A nanobody against a Nif11 domain-containing protein

An arginine on a helix, neighboured by methionine and isoleucine, stood out at a binding site that also held a cluster of glutamates and an adjoining loop. The target was a Nif11 domain-containing protein from Desulfobacter, and the binder was a nanobody.

Target sequence: MTIQNAINFIRQAQHDNDFRSKLVKADTSQIRQEILDQNDLIFTPEEFEEAYSLTLFKCQHQENADALMAFRMWWIMLYRSPDSGVTSP

Starting nanobody: QVQLVESGGGVVQAGGSLRLSCAASGSFYRIITVAWYRQAPGNVRRLVAAIISSTGRANYEDSVRGRFTISRDNAENTVSLQMNSLKPEDTAIYYCNVVAQHRRTGGLEDSWGQGTQVTVSS

A model of the two together, with the target as the first chain:
């Protein structure tokens, strides 16, 4: 289930600083995809956004919802560039 | 870049209806999701509803399910939020959010509207 991979990514990456650091240090989206592939966490942008929304709606505590929204902002920022190195093959 | 313009907010009595609209313009390869968030005074911004562009699937916060309907006009790159049976707790600034892909091979960007005030009086 590709949406399930995105759910798993959210669950793992929210509390694993070393995993997040590897993703931040990746210079291209291709390198980030290789890191995700090595961890069996392949998903599309659509699958991430759906997993995010489903996870967010299940949050019963405001602190957890805030943390998840901050995590999404962090993840999208890895792809934000004004036309540099965010392309992937 | 994608630019968003929101409209449709205002003041309405409890039980009333409003329709918010968000027009997306600019240059992009494809839209990934469109969503509405809201932020009540003194609170953080919370997701209300979202559409996944590839499937058309809509997801809603429990408190608005059955009362709010998110929809997308495929031809005009607009998204709407029909809000029925409004309650005072729906009072908030409503923000349109779009995640778009700028290139076939990557380049994600999220974009936000300026916010439109919805006030529901009892």
């Amino acid at each position: 289930m590709t949406i399930q991979n995105a759910i798993n990514f959210i669950r793992q990456a929210q509390h694993d600083n070393d995993f997040r650091s590897k993703l931040v240090k990746a210079d291209t989206s291709q390198i980030r995809q290789e890191i995700l592939d090595q961890n069996d966490l392949i998903f599309t942008p659509e699958e991430f956004e759906e997993a995010y929304s489903l996870t967010l709606f299940k949050c019963q505590h405001q602190e957890n919802a805030d943390a998840l929204m901050a995590f999404r902002m962090w993840w999208i920022m890895l792809y934000r560039s004004p036309d540099s190195g965010v392309t992937s093959p | 870049q994608v630019q968003l313009v929101e409209s449709g907010g205002g003041v309405v009595q409890a039980g009333g209806s409003l329709r918010l609209s968000c027009a997306a313009s600019g240059s992009f390869y494809r839209i990934i999701t469109v969503a509405w968030y809201r932020q009540a005074p003194g609170n953080v911004r919370r997701l209300v509803a979202a559409i996944i562009s590839s499937t058309g699937r809509a997801n809603y916060e429990d408190s608005v399910r059955g009362r709010f309907t998110i929809s997308r006009d495929n031809a005009e790159n607009t998204v709407s939020l029909q809000m029925n049976s409004l309650k005072p707790e729906d009072t908030a600034i409503y923000y349109c959010n779009v995640v778009a892909q700028h290139r076939r091979t990557g380049g994600l960007e999220d974009s936000w509207g300026q916010g439109t005030q919805v006030t529901v009086s009892s």

All structures were computer models, and the effects on binding were predicted from them rather than measured. A script chose the replacements, always in the nanobody, and each mutant was made from and compared with the best design so far. Numbering ran sequentially along each chain.

1. Serine 54 to leucine, asparagine 59 to aspartate and aspartate 110 to tryptophan greatly reduced predicted binding. No reliable pose emerged. In the binder's CDR3 loop, Asp110 had rested against target Ile76, where tryptophan may have been too bulky, while the new aspartate in CDR2 risked repelling target Glu50.

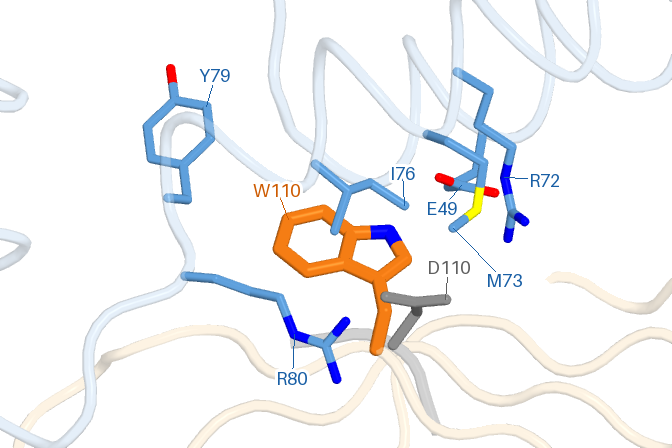
Aspartate 110 to tryptophan near target Arg72, Met73 and Ile76, with the old side chain gray, the new one orange and target residues blue. Only one of the repeated predictions is pictured each time, with dashes for its possible hydrogen bonds; the text counts only contacts that most of the models share.

2. With arginine 30 to phenylalanine, isoleucine 32 to tryptophan and leucine 108 to phenylalanine, predicted binding was sharply reduced. The nanobody could not be placed with confidence. Phenylalanine could not keep Arg30's salt bridge to target Glu46, and larger rings may have fitted poorly where Ile32 and Leu108 had met target Pro45.

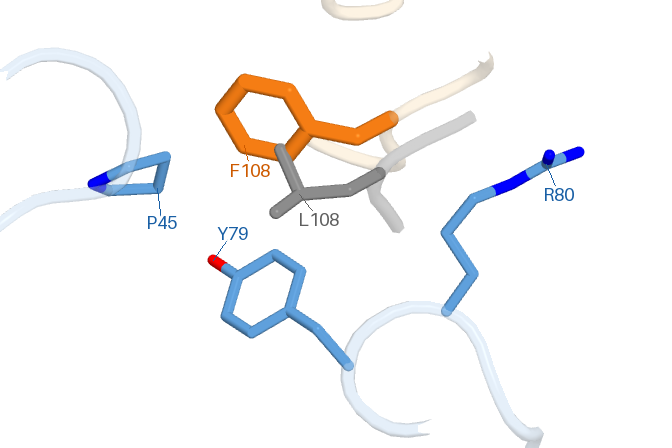
Leucine 108 to phenylalanine, with target Pro45, Tyr79 and Arg80.

3. Serine 54 to lysine, glycine 107 to asparagine and aspartate 110 to arginine reduced predicted binding severely. The pose became uncertain. Ser54 and Gly107 had only grazed the target, so the charge reversal at 110, near target Arg72, was a plausible cause.

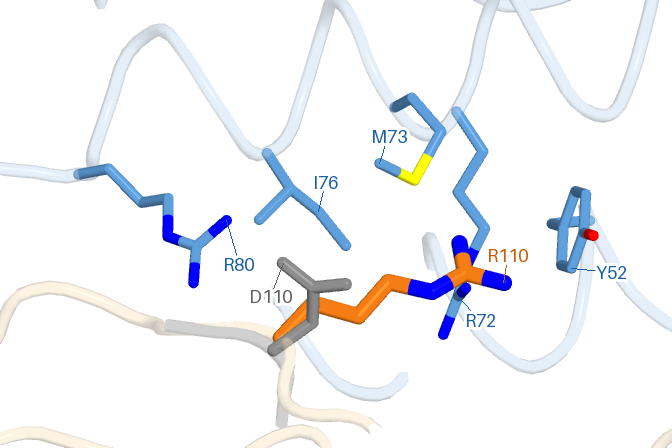
Aspartate 110 to arginine, with target Arg72, Ile76 and Arg80.

4. Threonine 33 to serine, arginine 57 to lysine and glycine 107 to arginine improved predicted binding, and all three were carried forward. Ser33 in CDR1 kept threonine's contact with target Glu49 and added a hydrogen bond to it. Arg107 lay against target Arg80, whereas glycine had only brushed target Tyr79. These gains apparently outweighed the loss of the salt bridge from position 57 to target Glu50.

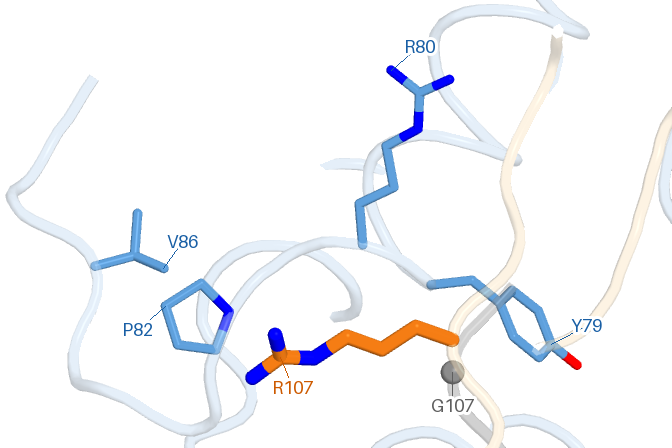
Glycine 107 to arginine, with target Tyr79, Arg80 and Pro82.

5. The mutant combining arginine 30 to glycine, serine 33 to arginine and serine 54 to proline showed greatly reduced predicted binding. It had no dependable pose. The side chains that had bonded to target Glu46 and Glu49 were gone, and proline may have distorted CDR2 where Ser54 had touched Glu46.

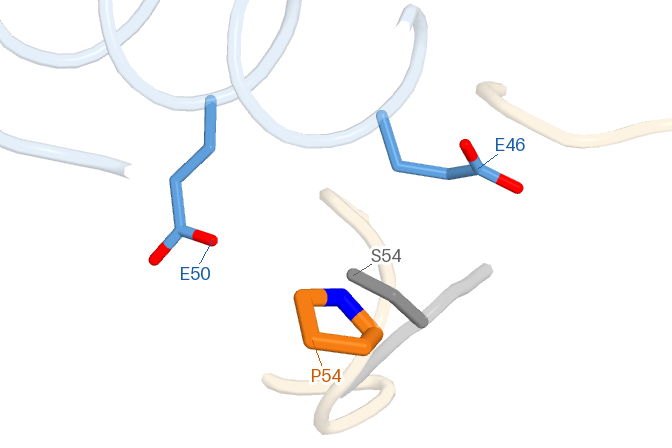
Serine 54 to proline, with target Glu46 and Glu50.

6. Histidine 102 to asparagine improved predicted binding and was kept. Neither residue held a steady contact with the target, but elsewhere in CDR3, Gly106 gained a backbone-to-backbone hydrogen bond with target Ser81 and Asp110 reached target Met73. The replacement may have let the loop settle differently, although the positive charge of Arg107 now lay close to that of target Arg80.

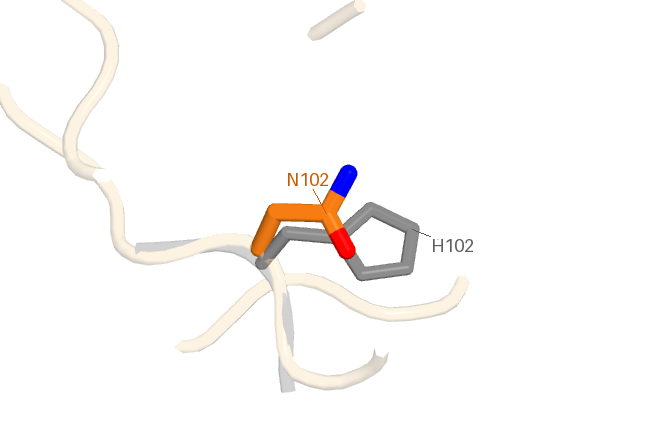
Histidine 102 to asparagine, with no target residue near enough to draw.

7. After asparagine 59 to isoleucine, valine 99 to tyrosine and glycine 106 to glutamine, predicted binding was much reduced. No convincing complex was modelled. Asn59 had touched target Leu54, and Val99 had fitted against target Glu49 and Ile76, perhaps too tightly for tyrosine. Glutamine may also have disturbed the backbone bond to target Ser81.

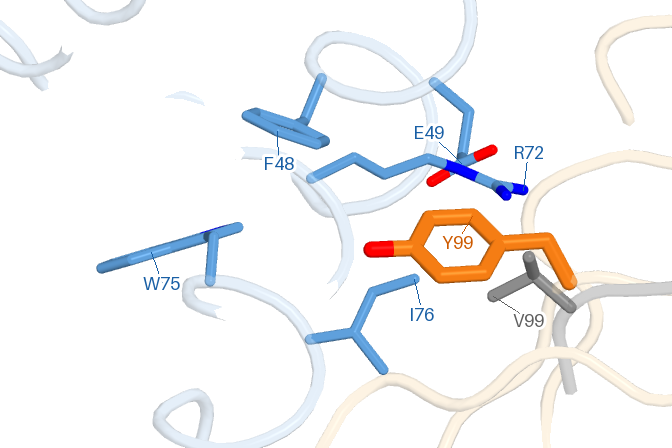
Valine 99 to tyrosine, with target Glu49, Arg72 and Ile76.

8. Glutamine 101 to proline, leucine 108 to isoleucine and aspartate 110 to tyrosine strongly reduced predicted binding, leaving the pose unresolved. In the best design so far, Asp110 formed a salt bridge with target Arg72, which tyrosine could not supply. Isoleucine's different branching may also have spoiled Leu108's fit against target Pro45, Ile76 and Tyr79.

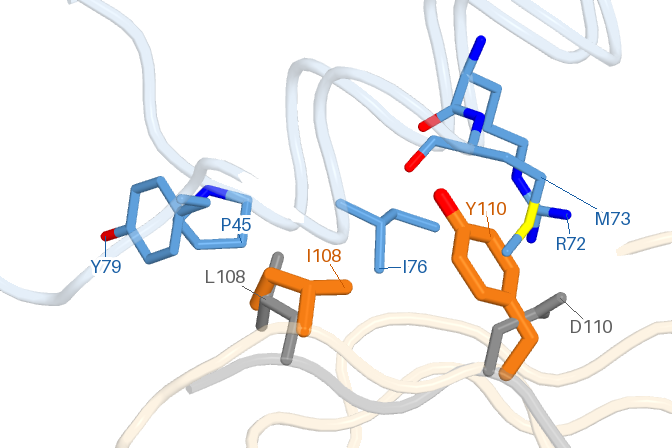
Aspartate 110 to tyrosine and leucine 108 to isoleucine, with target Pro45, Arg72, Ile76 and Tyr79.

9. Together, arginine 30 to tyrosine, arginine 103 to serine and aspartate 110 to tyrosine greatly reduced predicted binding. Tyr110 still touched target Met73 but lost the bridge to Arg72 and the contact with Ile76. Tyr30 gave up the bridge to target Glu46, while position 103 had no lasting contact before or after. Either broken bridge could have contributed.

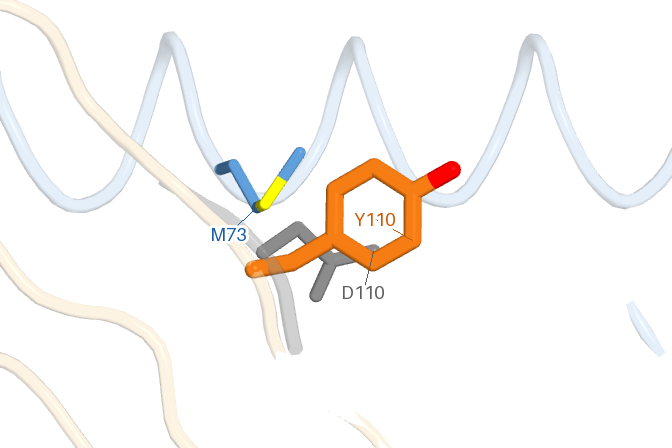
Aspartate 110 to tyrosine, with target Met73.

10. Lysine 57 to isoleucine reduced predicted binding drastically. In the best design so far, this CDR2 lysine had come to form a salt bridge with target Glu50, whereas the mutant found no trustworthy pose. The acidic patch appeared to need a positive partner here.

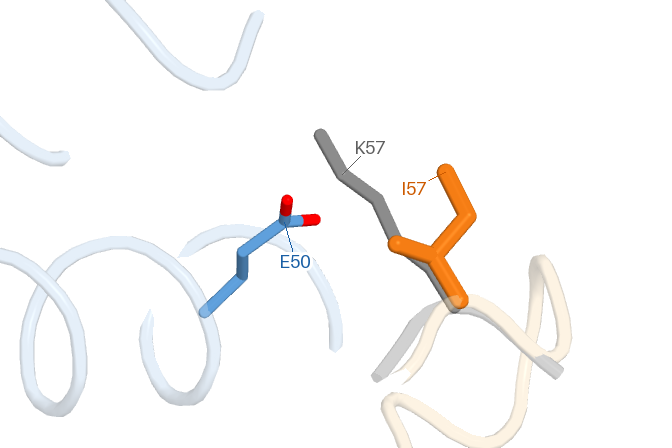
Lysine 57 to isoleucine, with target Glu50.

11. With lysine 57 to arginine, arginine 103 to glutamate and arginine 107 to glycine, predicted binding was greatly reduced. Arg57 preserved the bridge to target Glu50, and position 103 still had no steady partner. Gly107, however, lost the contact with target Arg80, Gly106 its bond to target Ser81 and Asp110 its contact with target Met73, suggesting a loosened CDR3.

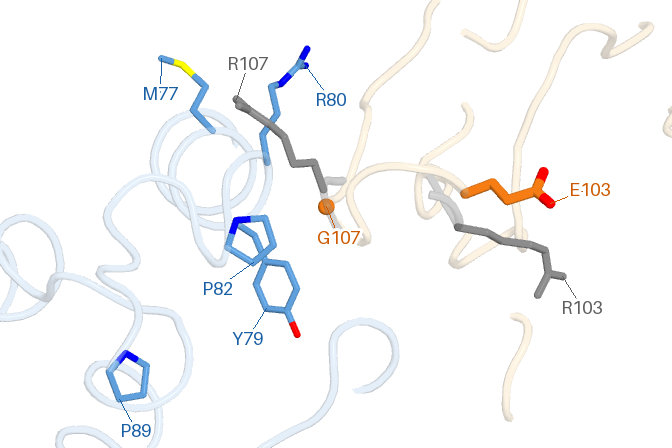
Arginine 107 to glycine and arginine 103 to glutamate, with target Tyr79, Arg80 and Pro89.

12. Lysine 57 to arginine, arginine 104 to glycine and arginine 107 to glycine reduced predicted binding. The bridge to target Glu50 survived, and position 104 skimmed target Val86 as before. The likeliest cost lay at 107, where packing against target Arg80 dwindled to a glancing touch.

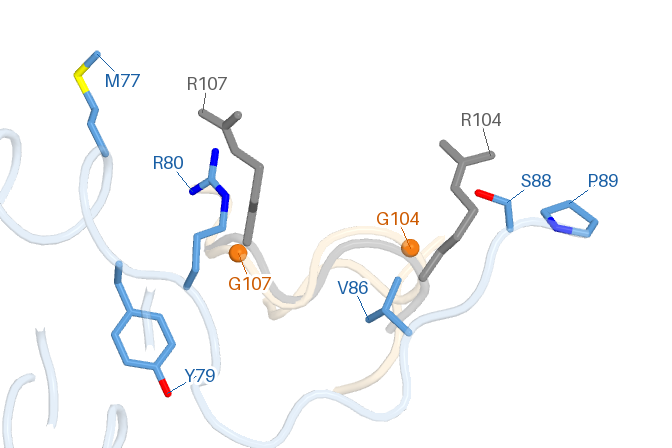
Arginine 107 to glycine and arginine 104 to glycine, with target Tyr79, Arg80 and Val86.

13. The single replacement isoleucine 32 to asparagine left predicted binding sharply reduced and the pose in doubt. Ile32 in CDR1 had covered target Pro45 and Glu46. A polar amide was probably a poor match for the proline ring and the carbon stem of the glutamate.

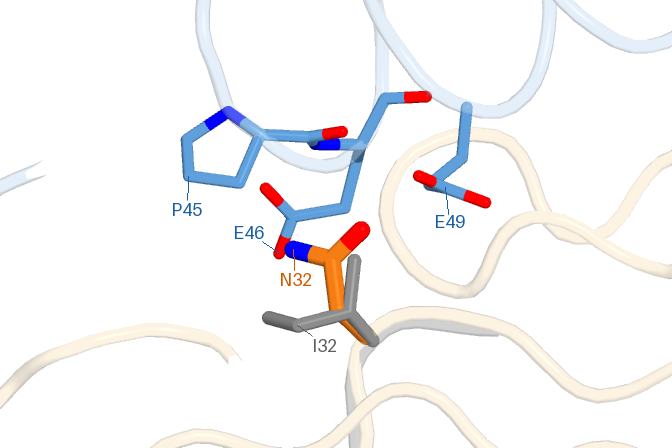
Isoleucine 32 to asparagine, with target Pro45, Glu46 and Glu49.

14. Alanine 100 to serine left predicted binding essentially unchanged and was not kept. Neither residue at this CDR3 position engaged the target steadily, so the added hydroxyl presumably had little to offer.

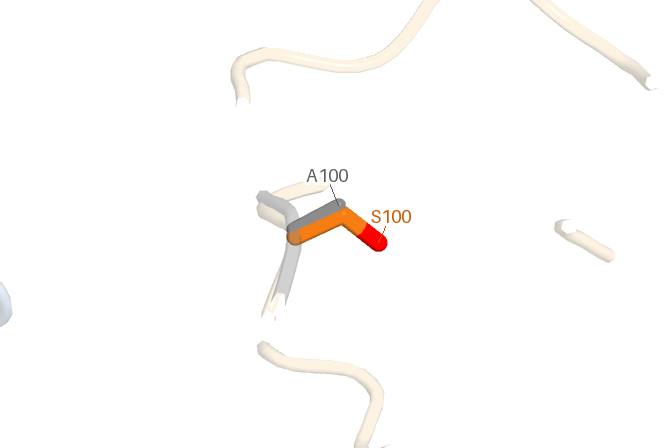
Alanine 100 to serine, with no target residue near enough to draw.

15. For arginine 104 to phenylalanine, glycine 106 to asparagine and leucine 108 to tyrosine, predicted binding was severely reduced. No clear binding mode remained. Arg104 had been peripheral, but asparagine may have hindered the backbone bond to target Ser81, and tyrosine may have crowded Leu108's place among target Pro45, Ile76 and Tyr79.

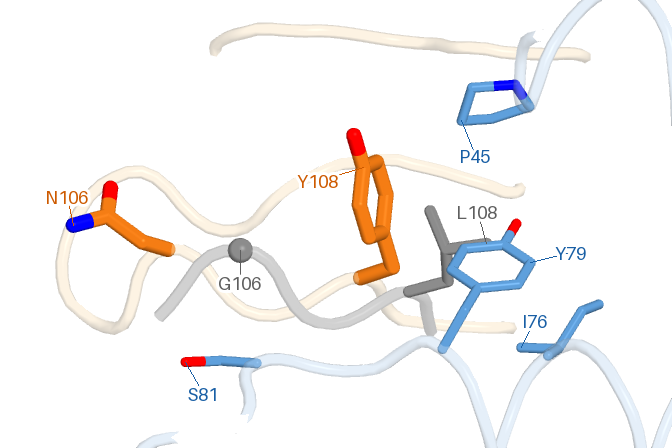
Leucine 108 to tyrosine and glycine 106 to asparagine, with target Pro45, Ile76, Tyr79 and Ser81.

16. Arginine 30 to tyrosine, serine 53 to leucine and arginine 103 to glutamate improved predicted binding, and this mutant became the best design so far. Tyr30 exchanged the salt bridge with target Glu46 for a hydrogen bond, while binder positions 53 and 103 made no stable contact before or after. These contacts did not explain the gain, though they suggested that the bridge was dispensable.

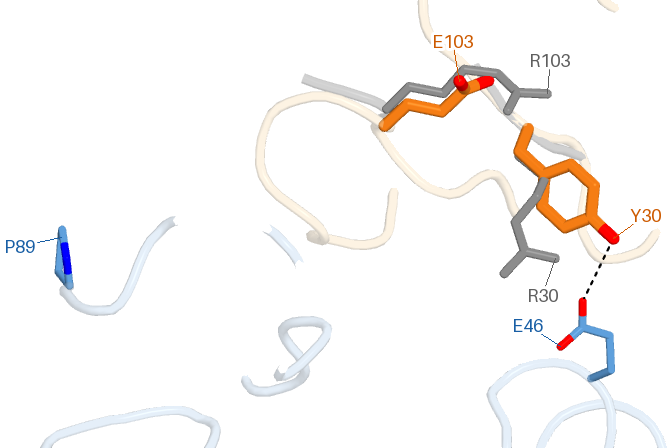
Arginine 30 to tyrosine and arginine 103 to glutamate, with target Glu46 and Pro89.

17. Tyrosine 30 to arginine, serine 33 to threonine and arginine 107 to glycine greatly reduced predicted binding. The bridge to target Glu46 returned, but the pose shifted and the hydrogen bonds to target Glu49 and Ser81 disappeared. Gly107 also lacked arginine's packing against target Arg80 and the hydrogen bond it had by then formed with the backbone of target Met77.

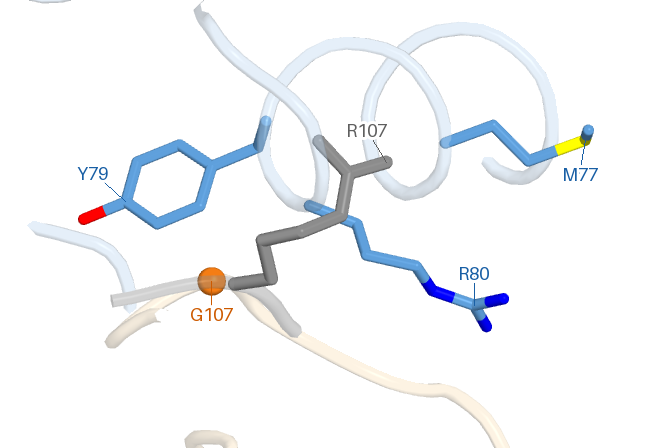
Arginine 107 to glycine, with target Met77, Tyr79 and Arg80.

18. With glycine 106 to threonine alone, predicted binding was strongly reduced. The backbone bond to target Ser81 gave way to a faint contact with Tyr79. The losses spread: Ser33 and Arg107 lost their hydrogen bonds to target Glu49 and Met77, and Leu108 left target Ile76. Glycine's small size or backbone freedom probably allowed the two loops to meet closely.

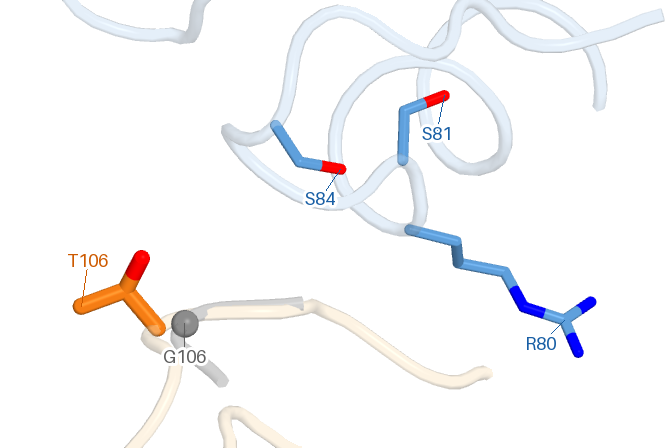
Glycine 106 to threonine, with target Arg80, Ser81 and Ser84.

19. Leucine 53 to serine, lysine 57 to arginine and arginine 107 to glycine gave much reduced predicted binding. Position 53 still lacked a steady contact, and Arg57 retained the bridge to target Glu50. New contacts with target Glu46, Phe57 and Asp66 apparently failed to offset those lost with Leu54, Ile76, Met77 and Ser81 and weakened with Arg80.

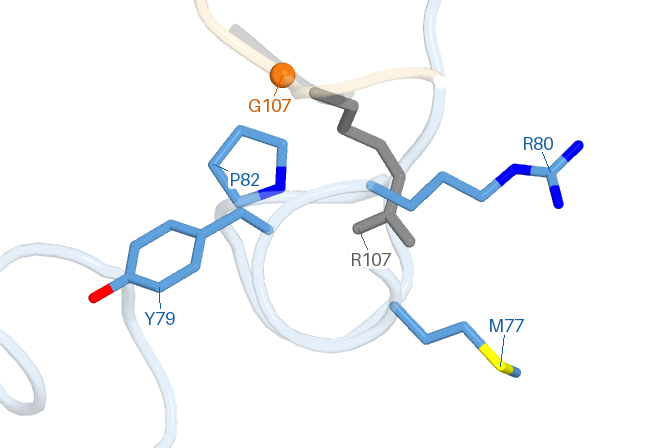
Arginine 107 to glycine, with target Met77, Tyr79, Arg80 and Pro82.

Mutant 16 was the best design overall, with predicted binding greatly improved over the start. It carried Ser33, Lys57 and Arg107 from mutant 4, Asn102 from mutant 6, and its own Tyr30, Leu53 and Glu103.

Final nanobody: QVQLVESGGGVVQAGGSLRLSCAASGSFYYIISVAWYRQAPGNVRRLVAAIILSTGKANYEDSVRGRFTISRDNAENTVSLQMNSLKPEDTAIYYCNVVAQNERTGRLEDSWGQGTQVTVSS

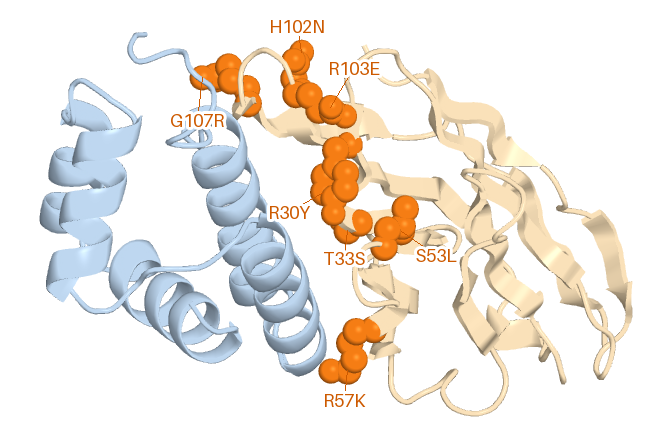
The final complex, with the target pale blue, the binder pale orange and side chains that differ from the start as orange spheres.

At the target's acidic helix, the predictions favored a positive side chain at binder position 57 for Glu50 and a hydrophobic one at 32 for Pro45 and Glu46, each supported by a single replacement. The hydrogen-bond donors Tyr30 and Ser33 served target Glu46 and Glu49, although neither was tested alone. The binder's Tyr37, Leu47, Ile52 and Asn97 also supported the interface but were never varied.

In CDR3, the predictions favored glycine at 106 for backbone pairing with target Ser81, arginine at 107 against target Met77 and Arg80 despite the like charge, leucine at 108 for the hydrophobic patch, and aspartate at 110 for target Arg72. Of these, only Gly106 was tested in isolation, but every mutant that removed any of them had reduced predicted binding. The changes to avoid, on these predictions, were loss of charge at 57, a polar residue at 32, a side chain at 106 and, less certainly, glycine at 107 or aromatic bulk at 99, 108 and 110.